# A minibinder against a winged helix-turn-helix regulator

The target is a winged helix-turn-helix transcriptional regulator from Actinomycetes, possibly a single domain of the full protein. Its site is formed mainly by helices near the two ends of the chain. Every structure and every statement about binding here comes from computational prediction, not measurement.

Target sequence: MSEVERSSQIEECRRIAASWTPVLHALANEERLLIALWLAGSECTVRELEQVTGLRQSLVSYHLQALRKAGLVSASPVGRSNQYRLAHAKLDQLATLIGNLEPETD

Starting binder, 89 residues: SRAIRKLRRILRLLRESIEEDLDVEEAKDSGALFARLLVRRVRGNEEARKKLERLREVIQDPGASAEEIKEAMRELADAVEEMIEELEQ

A model of the two together, with the target as the first chain:
Amino acid sequence: MSEVERSSQIEECRRIAASWTPVLHALANEERLLIALWLAGSECTVRELEQVTGLRQSLVSYHLQALRKAGLVSASPVGRSNQYRLAHAKLDQLATLIGNLEPETD
Amino acid sequence: SRAIRKLRRILRLLRESIEEDLDVEEAKDSGALFARLLVRRVRGNEEARKKLERLREVIQDPGASAEEIKEAMRELADAVEEMIEELEQ
Repeated sequence: MSEVERSSQIEECRRIAASWTPVLHALANEERLLIALWLAGSECTVRELEQVTGLRQSLVSYHLQALRKAGLVSASPVGRSNQYRLAHAKLDQLATLIGNLEPETD
Repeated sequence: SRAIRKLRRILRLLRESIEEDLDVEEAKDSGALFARLLVRRVRGNEEARKKLERLREVIQDPGASAEEIKEAMRELADAVEEMIEELEQ
């Protein structure tokens, strides 16, 4: 591997690490992971997630904002509320990235 | 086969990302991810390797636009699709 090729691949790995570290940090919290697991089964409002988690509305909203900032959930309006859903594509990318860390057994 | 199924999964995710409204940095992030996911899987296909190398070059160009990066990603996706078709036939 040439010095130019190695430098290019290091930069590529650094970019991937930098862009994905915030996503992993968002999931590295028990309540946010619980919310994500529940949303995998159905879209929910904040009120519904209060019932699931037992957390106050402000803390549920805080966790949803952290997940949304990481691109793991999106929100759409339903009346005067928001309904939240998982960002399926982002999670698939993460699963594929993690799976790519395993050695190939060709 | 398992290898072809994984290639099809990566291809689907790549094409979905191309359709997103990405700014230049988001396009570079996406391109870098898919280049990394595909580099070992395209070694045996000259056309796909060339498109992957082109994508890496475009990502490193400070003057590249999001559209130029997405075009390089699309060319890679097309080459990977052709590679899969060859492997299945």

At the start, the binder's helix 2 lies across the site, touching both the target's N-terminal stretch around Glu12 to Trp20 and its C-terminal stretch around Gln93 to Asn100. Binder helices 1 and 3 add contacts on either side. Each variant is made from the best design so far and compared with it.

## Binder leucines facing the target's C-terminal helix

The L37R variant is predicted to bind the target far worse. Leu37, in binder helix 2, rests against the target's Thr96 and Asn100, whereas with arginine the binder has no reliable placement. A long, charged side chain probably fits poorly where a compact nonpolar one lies against the helix. The starting design remains the best design so far.

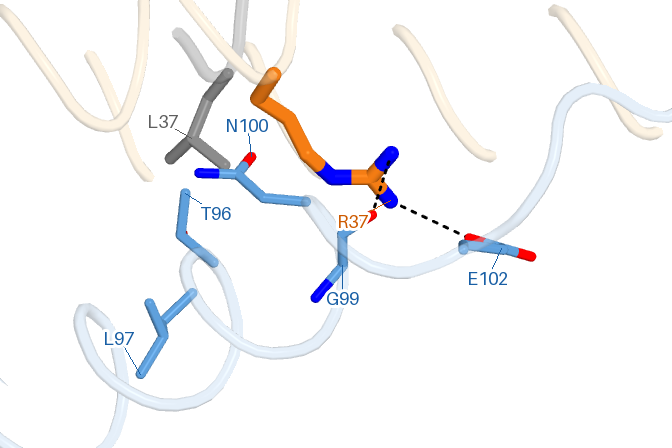
L37R, with the old side chain in gray, the new one in orange, and target residues including Thr96, Leu97 and Asn100 in blue. Here and below, any dashes link polar atoms that lie close in one sampled model; the description keeps to bonds found in a majority of the models.

L33F is expected to weaken binding. Leu33, a turn earlier in helix 2, sits against the target's Trp20, Gln93 and Leu97, and phenylalanine keeps those partners. Elsewhere, binder Arg56 gains a salt bridge to target Glu5, but binder Glu53 nears that same acid, and binder Arg36 stops packing on target Glu12. The rigid ring may fit only by shifting the binder. Leu33 stays.

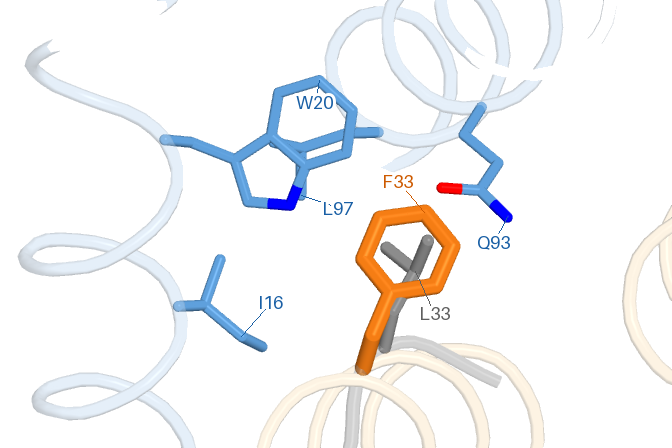
L33F beside the target's Ile16, Trp20, Gln93 and Leu97.

Under L13R, predicted affinity for the target drops sharply. Leu13, in binder helix 1, lies against the target's Asp92 and Gln93. Arginine might seem a natural partner for the aspartate, yet no dependable complex emerges. It may be too long for the space, and it adds charge near the binder's Arg9 and Arg12, which already pair with Asp92. The substitution is dropped.

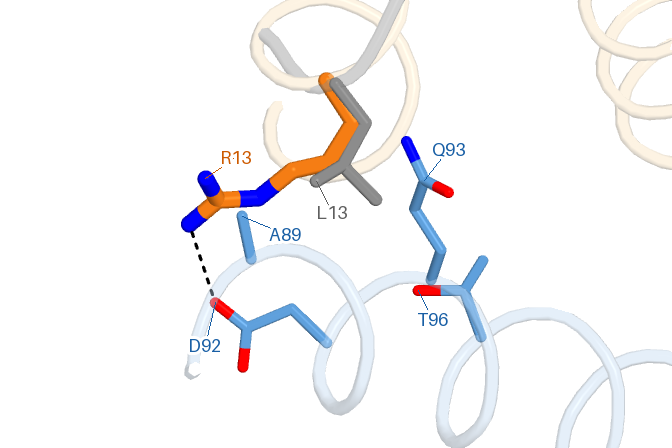
L13R near the target's Ala89, Asp92, Gln93 and Thr96.

Honestly, the L13F mutant looks like a big step backward in the predictions. Leucine's fit against target Asp92 and Gln93 again gives way to an uncertain binding position. Since a neutral ring fares as badly as a charged chain, bulk is the likelier shared problem. The starting design stands.

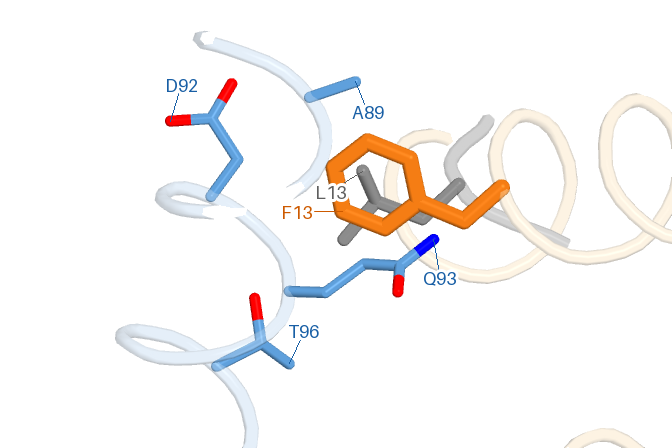
L13F with the target's Ala89, Asp92, Gln93 and Thr96.

## Around the target's Arg15

The A32V variant is computed to bind worse. Ala32, in binder helix 2, touches the target's Arg15, and valine reaches Glu12 and Ile16 as well. Meanwhile, binder Arg36 loses its packing against target Glu12 and Cys13. The helices seem to approach so closely here that a branched side chain gains contact at its neighbor's expense. Alanine is kept.

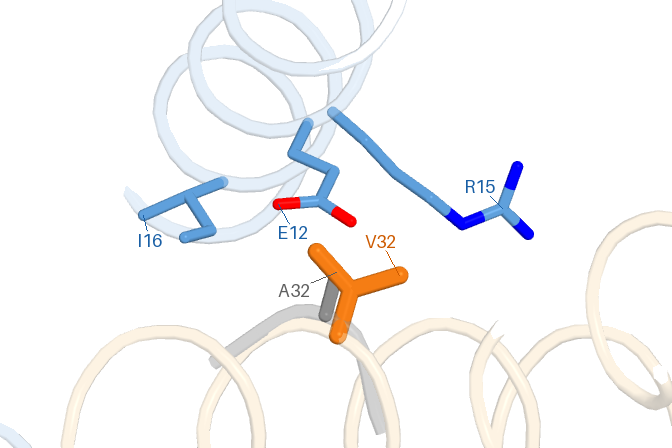
A32V against the target's Glu12, Arg15 and Ile16.

D29N is expected to leave binding about as it is. Asp29, in binder helix 2, forms a salt bridge with the target's Arg15 and leans on Ser19. Asparagine, similar in shape but neutral, hydrogen-bonds to Arg15 and still meets Ser19. The charge appears dispensable, perhaps because binder Glu25 also pairs with that arginine. With no clear gain, Asp29 stays.

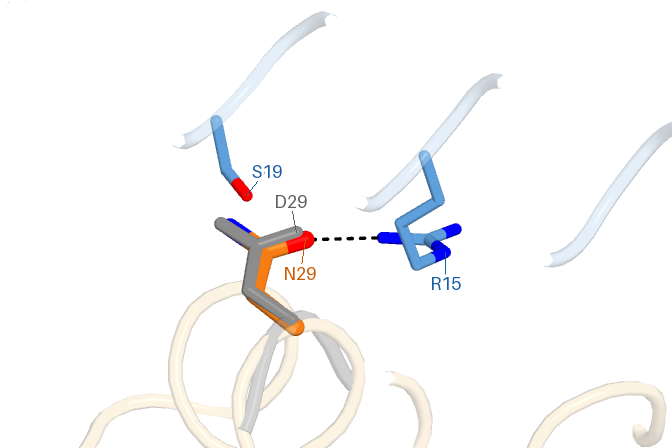
D29N beside the target's Arg15 and Ser19.

## Packing along binder helices 1 and 2

Under I10K, modelled affinity falls steeply. Ile10, in binder helix 1, only grazes the target's Thr96. Lysine packs against it and hydrogen-bonds to target Asn100, while binder Arg41 loses its own bond to Asn100 and binder Arg36 gains a backbone hydrogen bond with target Glu12. These exchanges hardly explain so large a loss. Isoleucine may help support the binder's own helices, and it is retained.

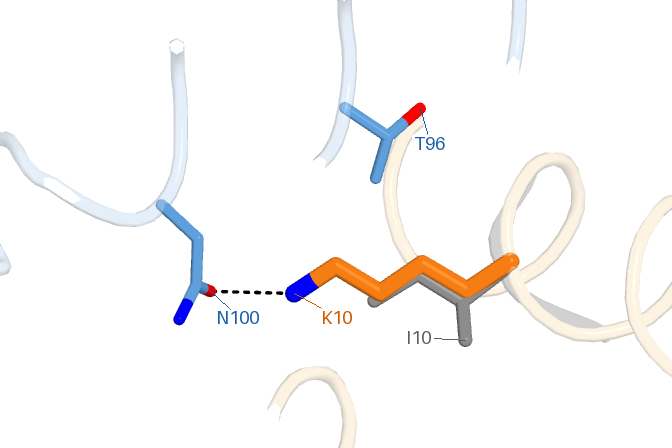
I10K beside the target's Thr96 and Asn100.

The L33I mutant looks like a major setback in the modelling. Leucine nestles against the target's Trp20, Gln93 and Leu97, but its isomer leaves the binder without a trustworthy docked position. Isoleucine branches next to the backbone, which suggests that this patch needs a particular shape as well as a nonpolar surface. Leu33 remains.

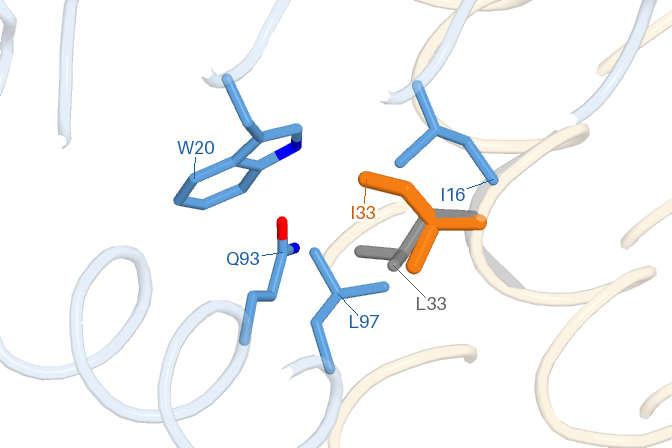
L33I among the target's Ile16, Trp20, Gln93 and Leu97.

The A32L variant is predicted to bind much more weakly. Where alanine fits against the target's Arg15, leucine yields no convincing arrangement of the complex. Alongside valine, this points to a tight gap in which the penalty grows with side-chain size. Ala32 stays.

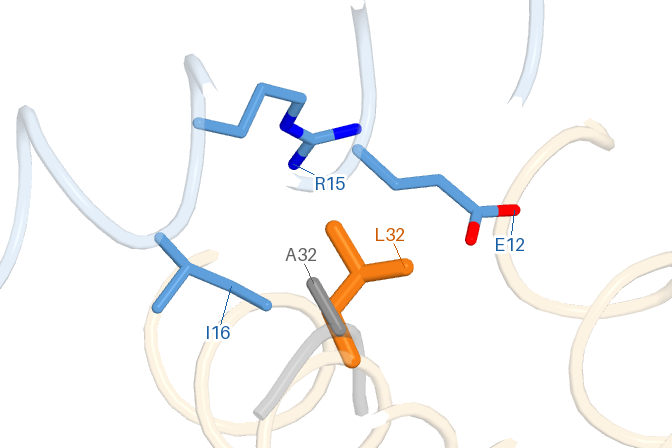
A32L facing the target's Glu12, Arg15 and Ile16.

L37F is expected to reduce affinity. Phenylalanine keeps leucine's contacts with the target's Thr96 and Asn100 and extends to Leu97. Binder Leu33, however, leaves Leu97 and picks up target Ile16. The ring seems to displace a well-placed neighbor, although it is tolerated better than arginine. The starting design is still the best design so far.

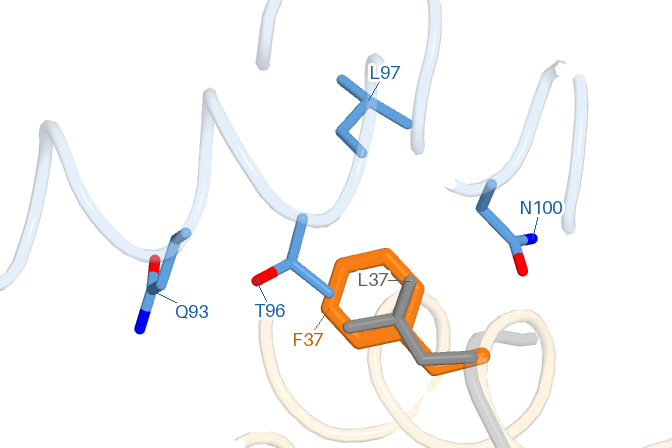
L37F beside the target's Gln93, Thr96, Leu97 and Asn100.

Under L33M, computed affinity goes down. Methionine still meets the target's Trp20 and Gln93 but lacks leucine's contact with Leu97. A flexible, unbranched chain probably fills this patch less fully. As with phenylalanine and isoleucine, being nonpolar does not seem to be enough, and leucine is kept.

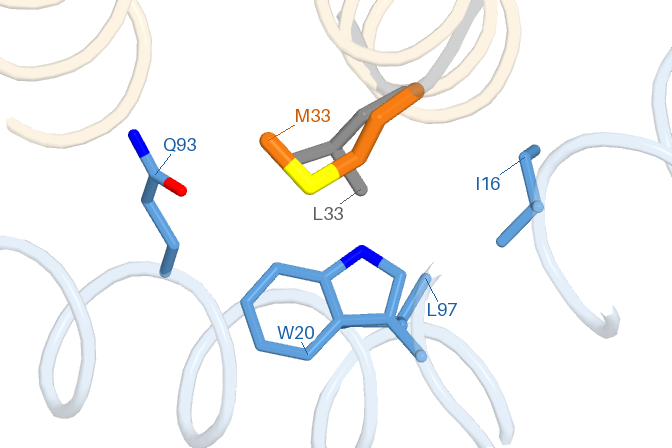
L33M with the target's Ile16, Trp20, Gln93 and Leu97.

## Between the target's helices and near its Thr96

Honestly, the R36H mutant looks like an improvement in predicted binding. Arg36, in binder helix 2, hydrogen-bonds to the target's Gln9, forms a salt bridge with Glu12, and packs along Glu12, Cys13 and Ile16. Histidine keeps only the Ile16 contact. Binder Asp29 and Ala32 now pack against target Arg15 and Glu12, respectively, while binder Glu53 comes near the like-charged target Glu5.

Lost polar contacts do not explain a gain. One possibility is that the shorter, largely neutral histidine lets helix 2 settle more snugly. R36H is carried forward as the best design so far.

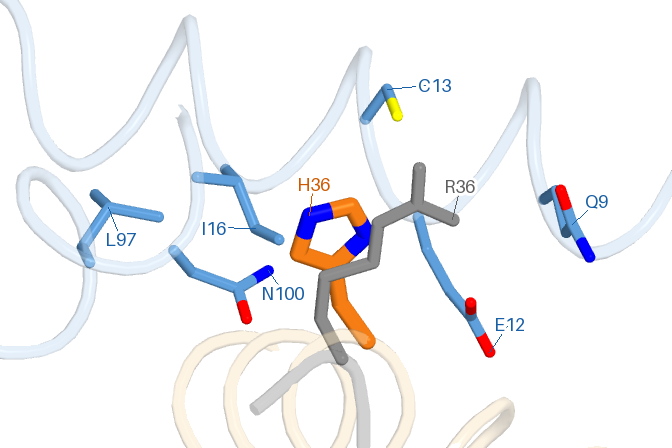
R36H amid target residues including Gln9, Glu12, Cys13 and Ile16.

The L13Q variant is predicted to bind the target better. Glutamine preserves leucine's packing against the target's Asp92 and Gln93, and adds hydrogen bonds to Thr96 and the Asp92 backbone. This polar surface appears to suit a neutral amide of roughly leucine's size, without the bulk of arginine or phenylalanine. The best design so far now carries both R36H and L13Q.

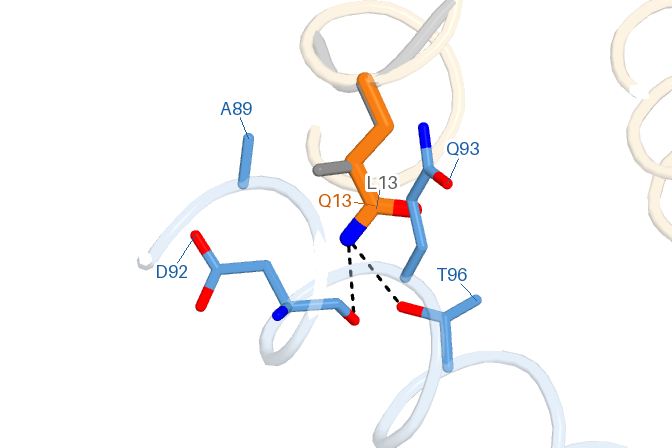
L13Q against the target's Ala89, Asp92, Gln93 and Thr96.

I10H is expected to weaken binding. Like isoleucine, histidine merely brushes the target's Thr96, so the changes lie elsewhere. Binder Gln13 gains a hydrogen bond to target Asp92 but stops packing on Asp92 and Gln93. Binder His36 replaces Arg41 in bonding to target Asn100, and binder Leu33 meets target Ile16. Together with lysine, this suggests that a polar residue at binder position 10 unsettles its neighbors. Ile10 stays.

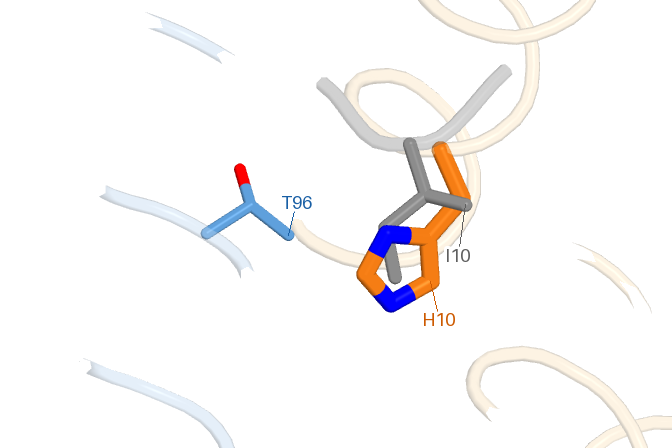
I10H near the target's Thr96.

## The charged rim

Under R41Y, predicted affinity holds roughly steady. Arg41, in binder helix 2, hydrogen-bonds to the target's Asn100 and forms a salt bridge with Glu104 in its tail. Tyrosine makes only glancing contact with Glu104, but binder His36 takes up a bond to Asn100 and binder Leu33 gains target Ile16. These gains may compensate, or an exposed salt bridge to a loop may be worth little. Arg41 is retained.

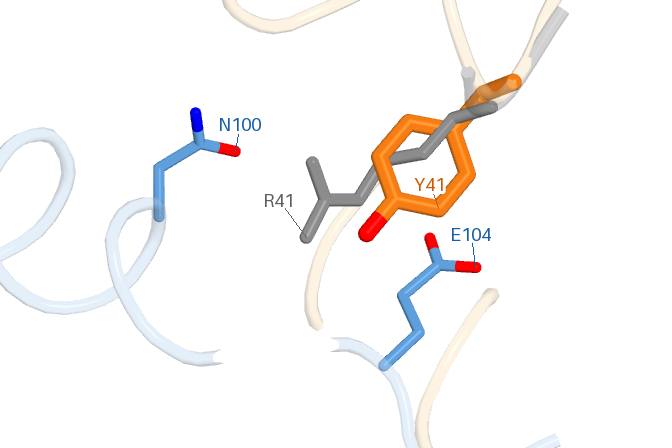
R41Y beside the target's Asn100 and Glu104.

The R56K mutant looks like a step backward for modelled binding. In the best design so far, Arg56 of binder helix 3 forms salt bridges with the target's Glu5 and Glu12 and lies against Ser8. Lysine scarcely reaches Ser8 or Glu12. Binder His36 now bonds to and packs on target Glu12, and binder Glu53 moves away from target Glu5, but binder Asp29 and Ala32 lose their packing on target Arg15 and Glu12, respectively. The charge is unchanged, so arginine's reach and broad guanidinium group probably matter. Arg56 stays.

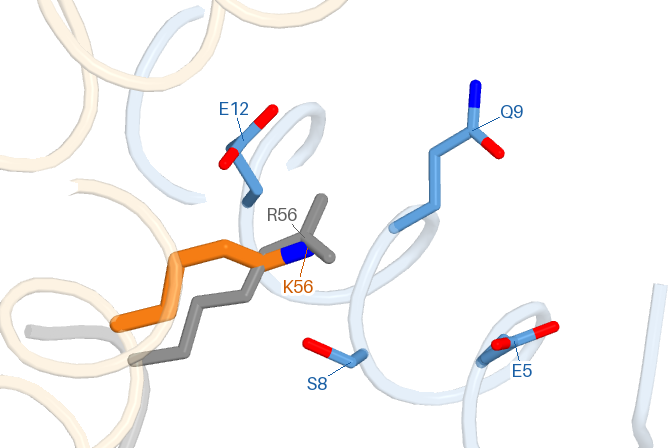
R56K with the target's Glu5, Ser8, Gln9 and Glu12.

The R40E variant is computed to bind about as well. Neither arginine nor glutamate holds a lasting contact with the target from this spot in binder helix 2, which likely explains why reversing the charge matters so little. The substitution is not adopted.

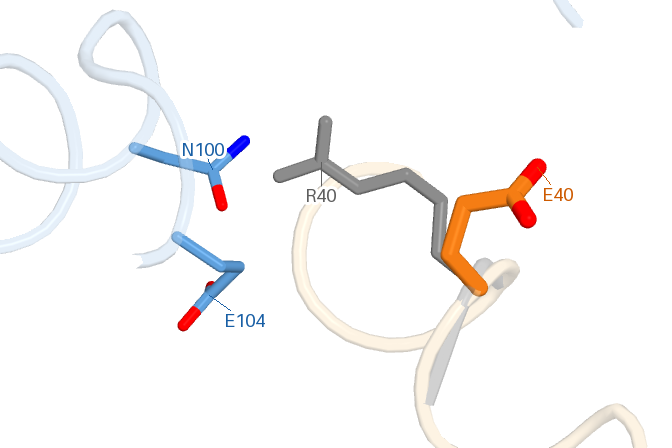
R40E with the target's Asn100 and Glu104.

K28R is expected to leave binding essentially unchanged. Lys28, in binder helix 2, lies against the target's Arg15, and arginine does the same. Both offer a long aliphatic stem, which may be all this contact uses. Lys28 is kept.

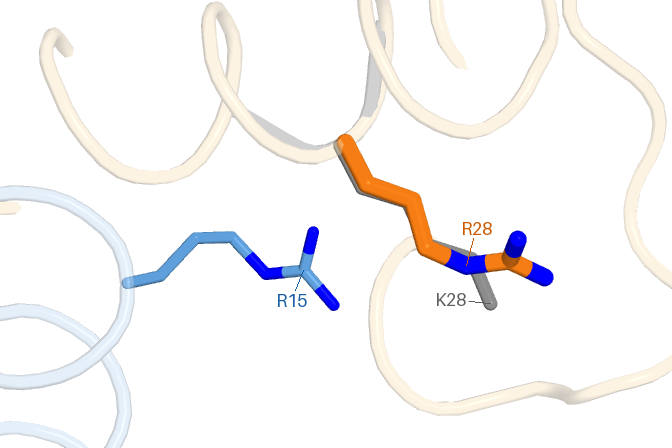
K28R beside the target's Arg15.

## What the target wants from a binder

The best design overall combines R36H and L13Q. It is predicted to bind far better than the starting design, with a confidently modelled interface.

Final sequence: SRAIRKLRRILRQLRESIEEDLDVEEAKDSGALFAHLLVRRVRGNEEARKKLERLREVIQDPGASAEEIKEAMRELADAVEEMIEELEQ

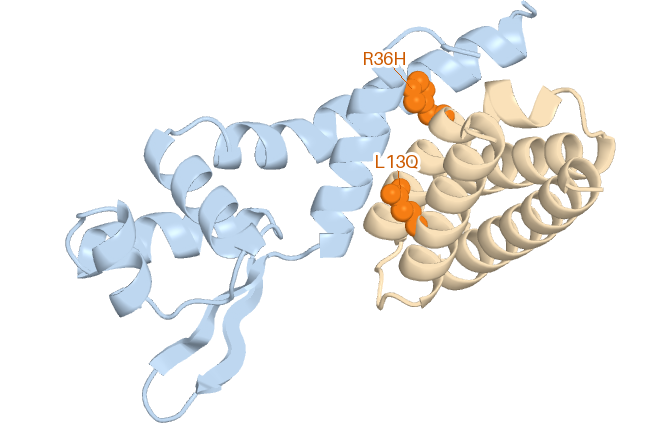
The whole final complex, with the target in pale blue, the binder in pale orange, and side chains that differ from the start as orange spheres.

The predictions favor a closely fitted binder helix 2, with leucine at position 33 against the target's Gln93 and Leu97, leucine at 37 against Thr96 and Asn100, a small alanine at 32 against Glu12 and Arg15, and histidine over arginine at 36, against Ile16. On the flanks, they favor glutamine at binder position 13 for hydrogen bonding to target Asp92 and Thr96, nonpolar isoleucine at 10, and arginine at 56 to bridge target Glu5 and Glu12. Binder positions 28, 29, 40 and 41 tolerate the substitutions tried.

The predictions argue against extra bulk at binder positions 13, 32 and 37, other nonpolar shapes at 33, polar side chains at 10, and lysine at 56. Across this site, they favor side chains that fit without displacing their neighbors over those that simply touch more of the target.